User: An aspartate on one target helix draws hydrogen bonds from a run of nanobody residues. The target is an RNA polymerase sigma factor 70 region 4 type 2 domain-containing protein from Bacillota.

Target: MGLLQHGETIHPVLDSLCIRTIYNFSYRLSGDRKVAEGVTEEVLLMHLAHQEDDVFLLKHAWEDFLKYDGCLESTGEDRVQQALLALDPELRCAVILRDVLGCSYQEISLILDKSETEVAHLISKGRRGLGKS

Starting nanobody: QVQLVETGGGLVQAGGSLRLSCAASGSTDRIASMGWFRQAPGKEREFVATIGRIIGSTYYADSVKGRFTISRDNGKNMVYLQMHSLKPEDTAIYYCAAFGPHNRRSVEDVDYWGQGTQVTVSS

Structure prediction before any mutation:
């Protein structure tokens, strides 16, 4: 018999849908399944250790993704993913946060460490870039 | 601006269960998380649970962990508190609360409060 208390005490508070949301964010950023898995695991560890709100979990995912930028084995398996990968990373992240996850400008401002005015510009430019694809 | 409406309170025997609901309406675009506080007679209002809007991460007060479950309905501004194994100590007015992104789970961080719903647990 395993250590049930250890396993049950350590289990993430996040349910499977929440974990999938973090993974999908990380995958849309990177186009790389192994990077998305690694970023997702790091965010889960942060949640267990520090119990931060969603905005700061997304901020950590973004920051952790940046550690892999330049080392990605990205694939554009569908048209939307291909279009996202063609954007600069900050434009890509802003559009995903706004248009896929429904984050407010204030939330994106905190995640990207930018003013709300800068966020508006990133979203506008990113959307325009997606239209070219 | 934002209106929070709680339902589901009532009288229940110790060991019983209740489910509280909170509907948010109005200008909800700046709500980063929602949750529940409670105020027992003669005590200060205390944190119970929160859930994030985007990922759905959850926090619980130690006193309710394992007995209460907070959840949200996708695409709706609805938050639920499922309460199991209720104790007389859980007797309180339960308030729905909404927060911006800098939530430290304190009364001072709450941007909007509901009117509250009474939960009474008899022994």
């Amino acid at each position: 018999m395993g250590l049930l208390q250890h396993g049950e005490t350590i289990h993430p508070v996040l349910d499977s849908l929440c974990i999938r949301t973090i993974y999908n964010f990380s995958y849309r950023l990177s186009g790389d399944r192994k990077v998305a898995e690694g970023v997702t695991e790091e965010v889960l560890l942060m949640h267990l250790a520090h119990q931060e709100d969603d905005v700061f979990l997304l901020k950590h995912a973004w920051e952790d993704f940046l550690k892999y930028d330049g080392c990605l084995e990205s694939t554009g398996e569908d048209r939307v993913q291909q279009a996202l990968l063609a954007l600069d990373p900050e434009l890509r992240c802003a559009v995903i946060l706004r248009d896929v996850l429904g984050c407010s400008y204030q939330e994106i401002s905190l995640i990207l460490d930018k003013s709300e005015t800068e966020v508006a510009h990133l979203i506008s430019k990113g959307r325009r870039g997606l239209g070219k694809s | 601006q934002v209106q929070l409406v709680e339902t589901g309170g009532g009288l229940v025997q110790a060991g019983g269960s209740l489910r509280l609901s909170c509907a948010a309406s109005g200008s909800t675009d700046r709500i980063a998380s929602m949750g529940w506080f409670r105020q027992a007679p003669g005590k200060e209002r205390e944190f119970v649970a929160t859930i994030g809007r985007i990922i759905g991460s959850t926090y619980y007060a130690d006193s309710v962990k394992g007995r209460f479950t907070i959840s949200r309905d996708n695409g709706k501004n609805m938050v639920y508190l499922q309460m199991h194994s209720l104790k007389p100590e859980d007797t309180a007015i339960y308030y729905c609360a909404a927060f911006g992104p800098h939530n430290r789970r304190s009364v001072e961080d709450v941007d909007y409060w509901g009117q509250g719903t009474q939960v009474t647990v008899s022994s």

How do they meet?

Model: Every structure and outcome here is a computed prediction, with nothing measured. Numbering sequentially along each chain, that aspartate is target D54, held by binder I54, I55, G56 and S57 in CDR2. CDR1 and CDR3 add further contacts. Each round is compared with the reference, the best design so far.

User: Does I55A with S57K weaken or strengthen the association?

Model: It is predicted to weaken it greatly. Binder I55 nestles against target C18, I22, L57 and L58, while binder S57 hydrogen-bonds to target D54. The variant has no reliable pose. Lost hydrophobic packing and a crowded aspartate are both plausible causes.

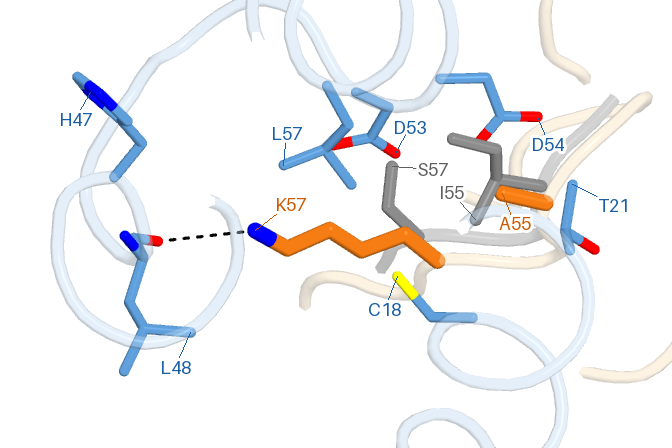
I55A and S57K near target C18, D54 and L57, with old side chains gray, new ones orange and target residues blue. Dashes in these pictures mark polar contacts in a single prediction; a bond that most other predictions lack is treated as absent in the text.

User: Is the interaction likely to be reinforced by P101I?

Model: No, it is predicted to stay about the same, so proline remains. In CDR3, binder P101 rests against target V55, Q106 and L110. Isoleucine trades V55 for E107, and binder H102 loses target L110. Another nonpolar side chain apparently serves about equally well.

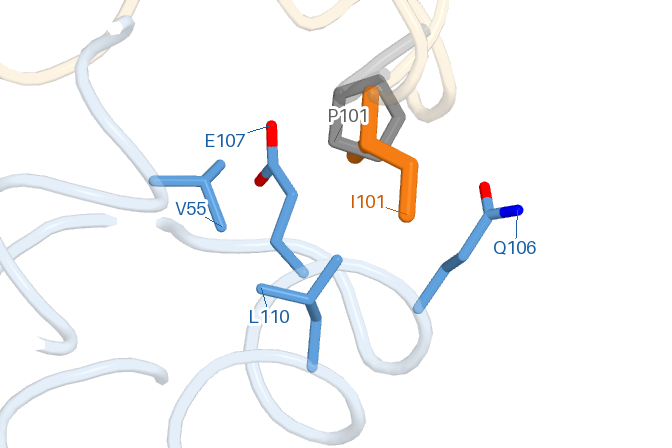
P101I beside target V55, Q106, E107 and L110.

User: With P101G, does the binder become less sticky?

Model: Yes, it is modelled as far less sticky. Glycine keeps none of proline's steady contacts, the pose shifts, and binder R30 loses target Q106 and E116. Since isoleucine is tolerated, this position probably needs side-chain packing more than the proline ring itself.

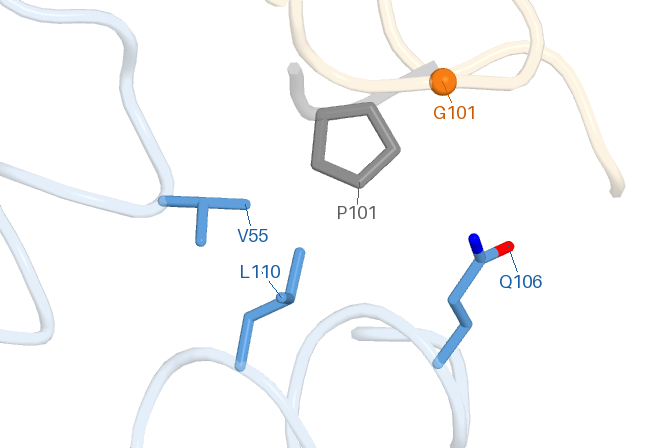
P101G beside target V55, Q106 and L110.

User: Does G52N weaken or strengthen the association?

Model: It weakens the predicted association sharply. Binder G52, in CDR2, only grazes target D54, and with asparagine no dependable pose emerges. There may be no room for a side chain, or the loop may need glycine's backbone freedom.

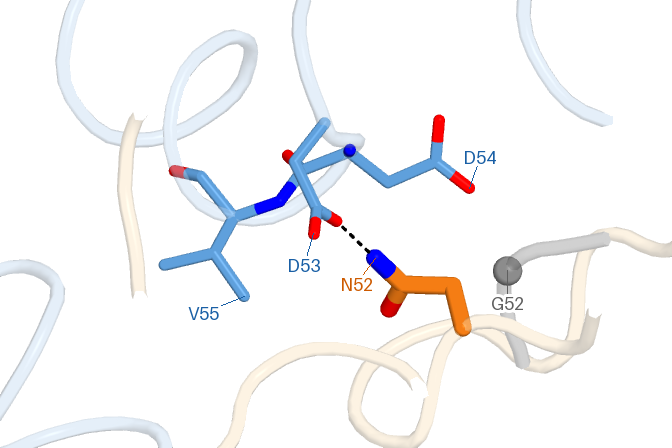
G52N near target D53, D54 and V55.

User: Is R53T likely to reinforce the interaction?

Model: No, it is expected to undermine it. Binder R53, in CDR2, forms a salt bridge with target E107 and a hydrogen bond to the backbone of target G102. Threonine loses both, presumably lacking the reach and charge. Its backbone bond to target D54 and extra packing by binder I54 do not compensate.

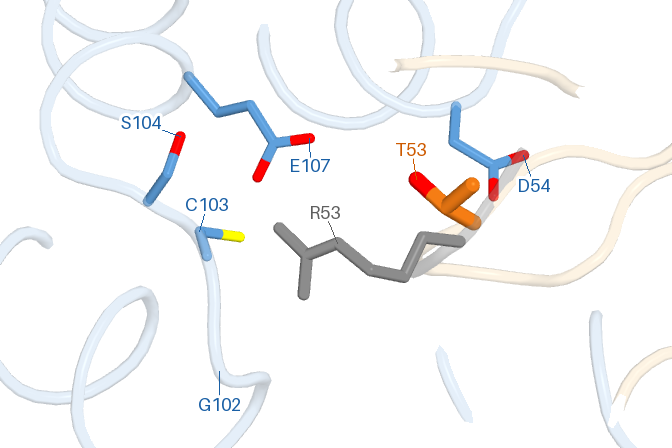
R53T with target D54, G102 and E107.

User: Do R53P and I54F make the binder less sticky?

Model: Yes, much less sticky in the prediction. In the reference, R53 pairs with target E107 and binder I54 fits against target L58, L101 and C103. The variant cannot be placed with confidence. Proline removes the charge and phenylalanine may be too bulky, but their effects cannot be separated.

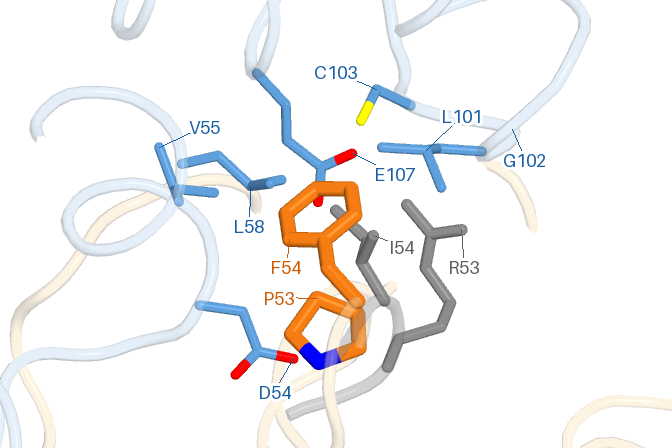
R53P and I54F laid onto the reference pose, near target L58, L101, C103 and E107.

User: Does R53Y weaken or strengthen the association?

Model: It greatly weakens the computed association. Arginine's bonds to target G102 and E107 disappear, and tyrosine merely brushes target D54, although binder I54 gains packing there. A large neutral ring seems a poor substitute for a flexible, positive side chain.

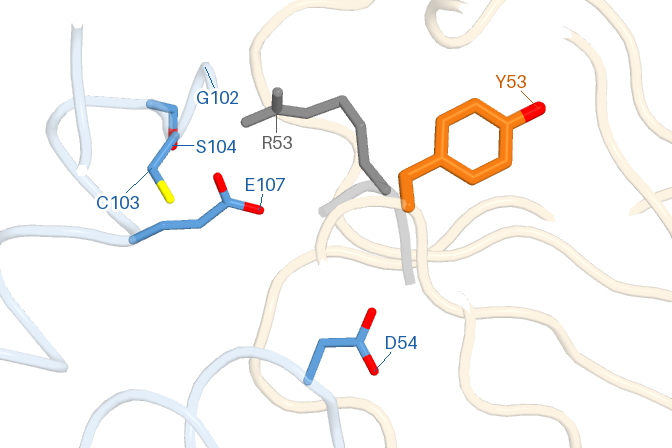
R53Y with target D54, G102 and E107.

User: Is the interaction likely to be reinforced by R53H?

Model: No, the prediction is that it is undermined. Histidine touches and hydrogen-bonds to target E107, and its backbone bonds to target D54, but the salt bridge and G102 bond are gone. Binder H102 also trades target L110 for D53. Simply reaching E107 appears insufficient.

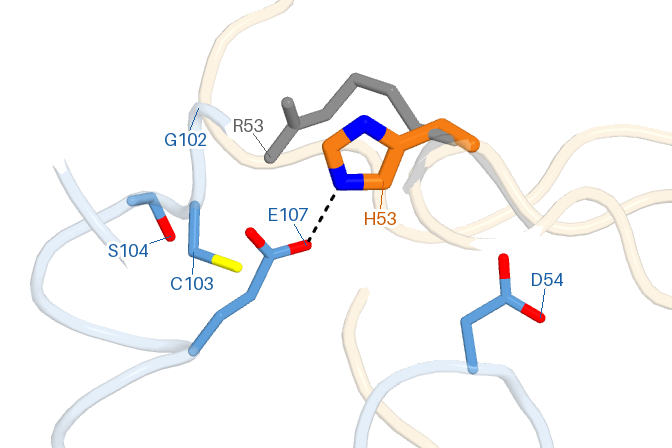
R53H with target D54, G102 and E107.

User: With I55A and G56S, does the binder become less sticky?

Model: Yes, predicted stickiness falls steeply. Alanine contacts target C18, T21 and D54 but loses I22, L57 and L58. Serine keeps glycine's backbone bond to target D54 and adds L17. The pose moves, and binder R30 loses its partners. An underfilled hydrophobic patch may contribute, though this round isolates neither mutation.

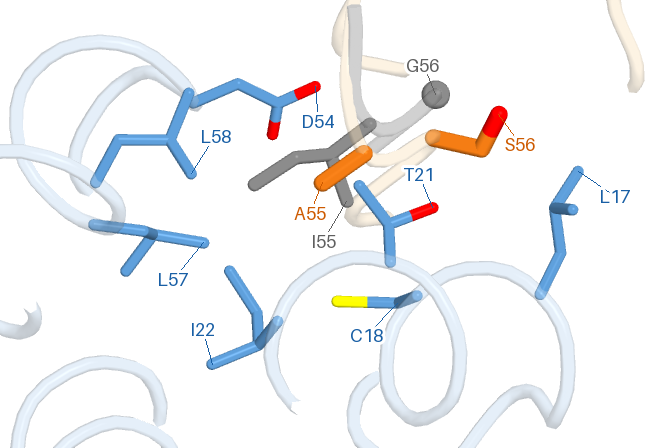
I55A and G56S among target L17, C18, I22, D54 and L58.

User: Does S33A with N103F weaken or strengthen the association?

Model: It is predicted to weaken it. Binder position 33, in CDR1, has no lasting target contact either way. In CDR3, phenylalanine lies against target D53, which asparagine hardly reaches. A carboxylate is an unpromising partner for that ring, but the contacts do not clearly explain the loss.

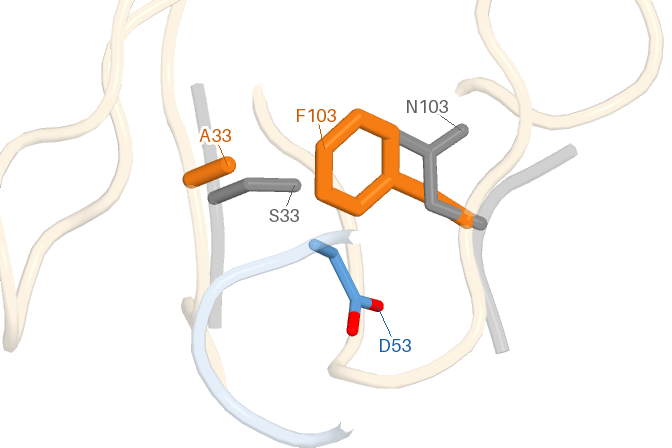
S33A and N103F with target D53.

User: Are G52L and Y59I likely to reinforce the interaction?

Model: No, they are expected to undermine it severely. Binder Y59, in CDR2, lies against target H47, Q51 and E52 and hydrogen-bonds to the E52 backbone. The variant has no trustworthy pose. Losing tyrosine's ring and hydroxyl could matter, as could replacing glycine beside target D54.

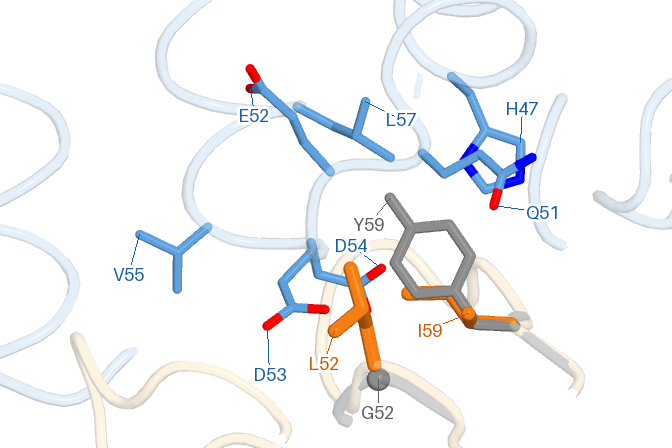
G52L and Y59I laid onto the reference pose, near target H47, Q51, E52 and D54.

User: Do I55F and Y59T leave the binder less sticky?

Model: Yes, less sticky as modelled. Phenylalanine keeps isoleucine's partners and adds target T21, whereas threonine retains only target Q51. The pose shifts, and binder R30 loses its hydrogen bond and salt bridge. The missing tyrosine may be costly, but the larger ring could also displace the loop.

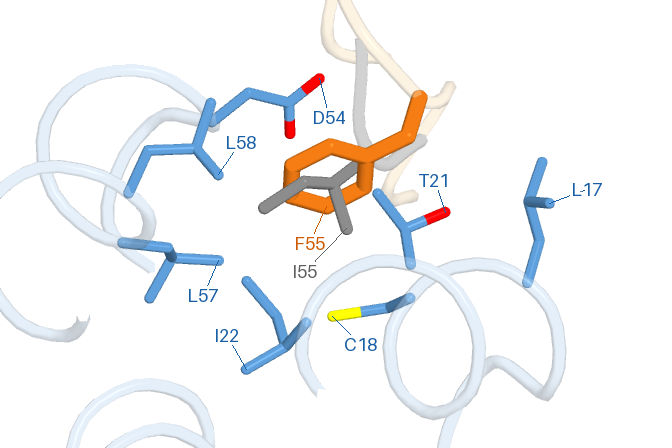
I55F among target C18, T21, I22, L57 and L58.

User: Does G52I with T58V weaken or strengthen the association?

Model: It weakens the predicted association greatly. Binder G52 only skims target D54, and T58, also in CDR2, has no steady partner, yet the variant finds no convincing pose. Every G52 replacement shares this result, suggesting glycine matters, though only G52N tests that alone.

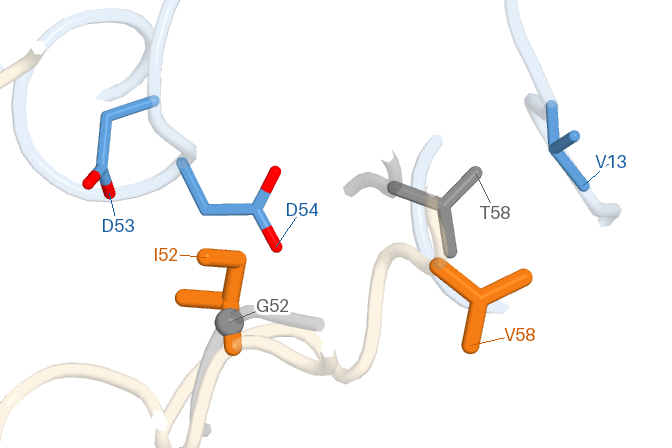
G52I and T58V near target V13, D53 and D54.

User: Is G56S alone likely to reinforce the interaction?

Model: No, it is computed to undermine it. The backbone bond to target D54 survives, and binder T58 gains a bond to the backbone of target V13, so contacts leave the decline unexplained. The turn may prefer glycine. The larger loss with I55A included suggests that alanine does harm of its own.

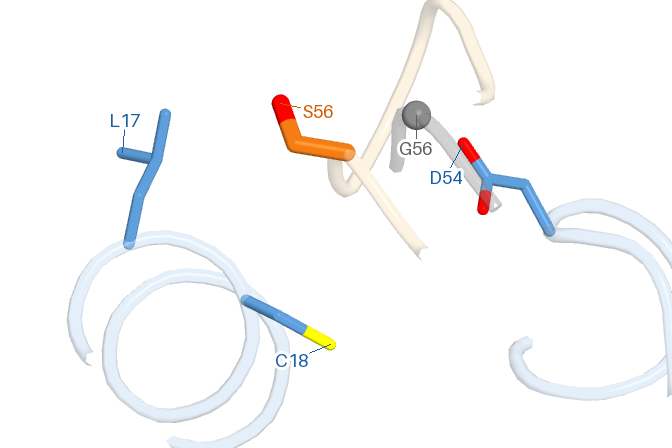
G56S near target L17, C18 and D54.

User: With T58L, does the binder become less sticky?

Model: No, it is predicted to become stickier, and this variant replaces the starting design as the reference. Where threonine has no stable contact, leucine lies against target V13 and D15, with a backbone-to-backbone hydrogen bond to V13.

The framework joins in: binder Y60 pairs its backbone with target H11, and binder F47 meets target I10. This wider interface apparently outweighs binder H102 losing target L110, and binder E46 approaching the like-charged target E8.

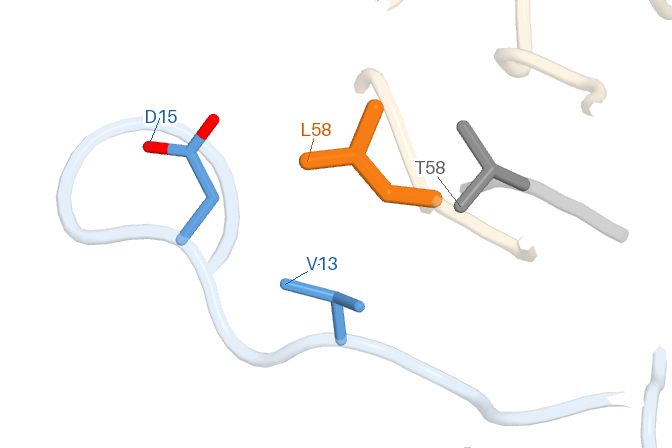
T58L beside target V13 and D15.

User: Does adding H102Y and R105W weaken or strengthen the association?

Model: It strengthens the predicted association, and both CDR3 mutations are kept. In the reference, binder H102 touches target F56. Tyrosine retains that, adds target V55 and L110, and bonds through its backbone to target D53. Tryptophan gives up arginine's hydrogen bond to the target Q51 backbone and spreads across Q51, E52 and D53.

Elsewhere, binder F47 gains target L4, and binder D62 and S63 bond to target E8, while binder R104 loses target Q5. Broader aromatic packing plausibly helps, but neither mutation can be credited alone.

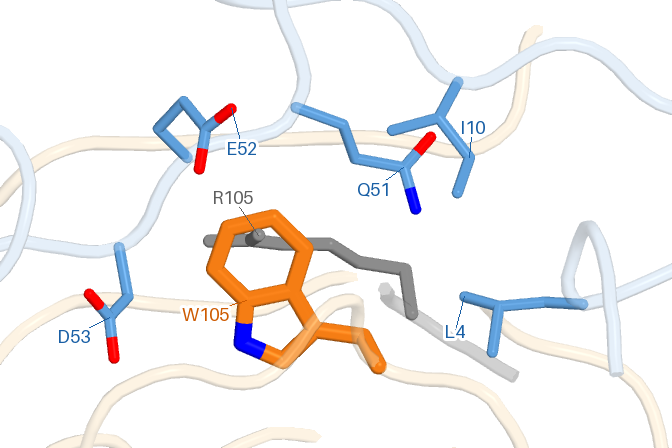
R105W with target L4, I10, Q51, E52 and D53.

User: Which design comes out best, and what does this target want?

Model: The best carries T58L, H102Y and R105W. It is predicted to bind better than the start, with a confidently modelled interface.

Final nanobody: QVQLVETGGGLVQAGGSLRLSCAASGSTDRIASMGWFRQAPGKEREFVATIGRIIGSLYYADSVKGRFTISRDNGKNMVYLQMHSLKPEDTAIYYCAAFGPYNRWSVEDVDYWGQGTQVTVSS

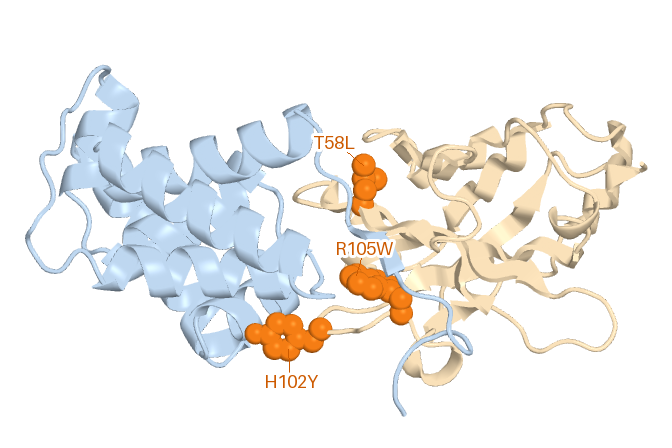
The final complex, with the target pale blue, the binder pale orange and mutated side chains as orange spheres.

The predictions favor a CDR2 that surrounds target D54 with backbone hydrogen bonds, keeping glycine at binder positions 52 and 56 and serine at 57. Binder R53 supplies a long, positive side chain for target E107, binder I54 and I55 cover hydrophobic patches, and binder Y59 offers a ring and hydroxyl near target H47 and E52.

Around that core, they favor leucine at binder 58 against target V13, proline or isoleucine at binder 101, and the aromatic pair Y102 and W105, with binder R30 still reaching target Q106 and E116. They disfavor replacing either CDR2 glycine, removing the charge at binder 53 or stripping the side chain from 101. Shrinking binder I55 or Y59 also looks unfavorable, though that evidence comes only from paired mutations.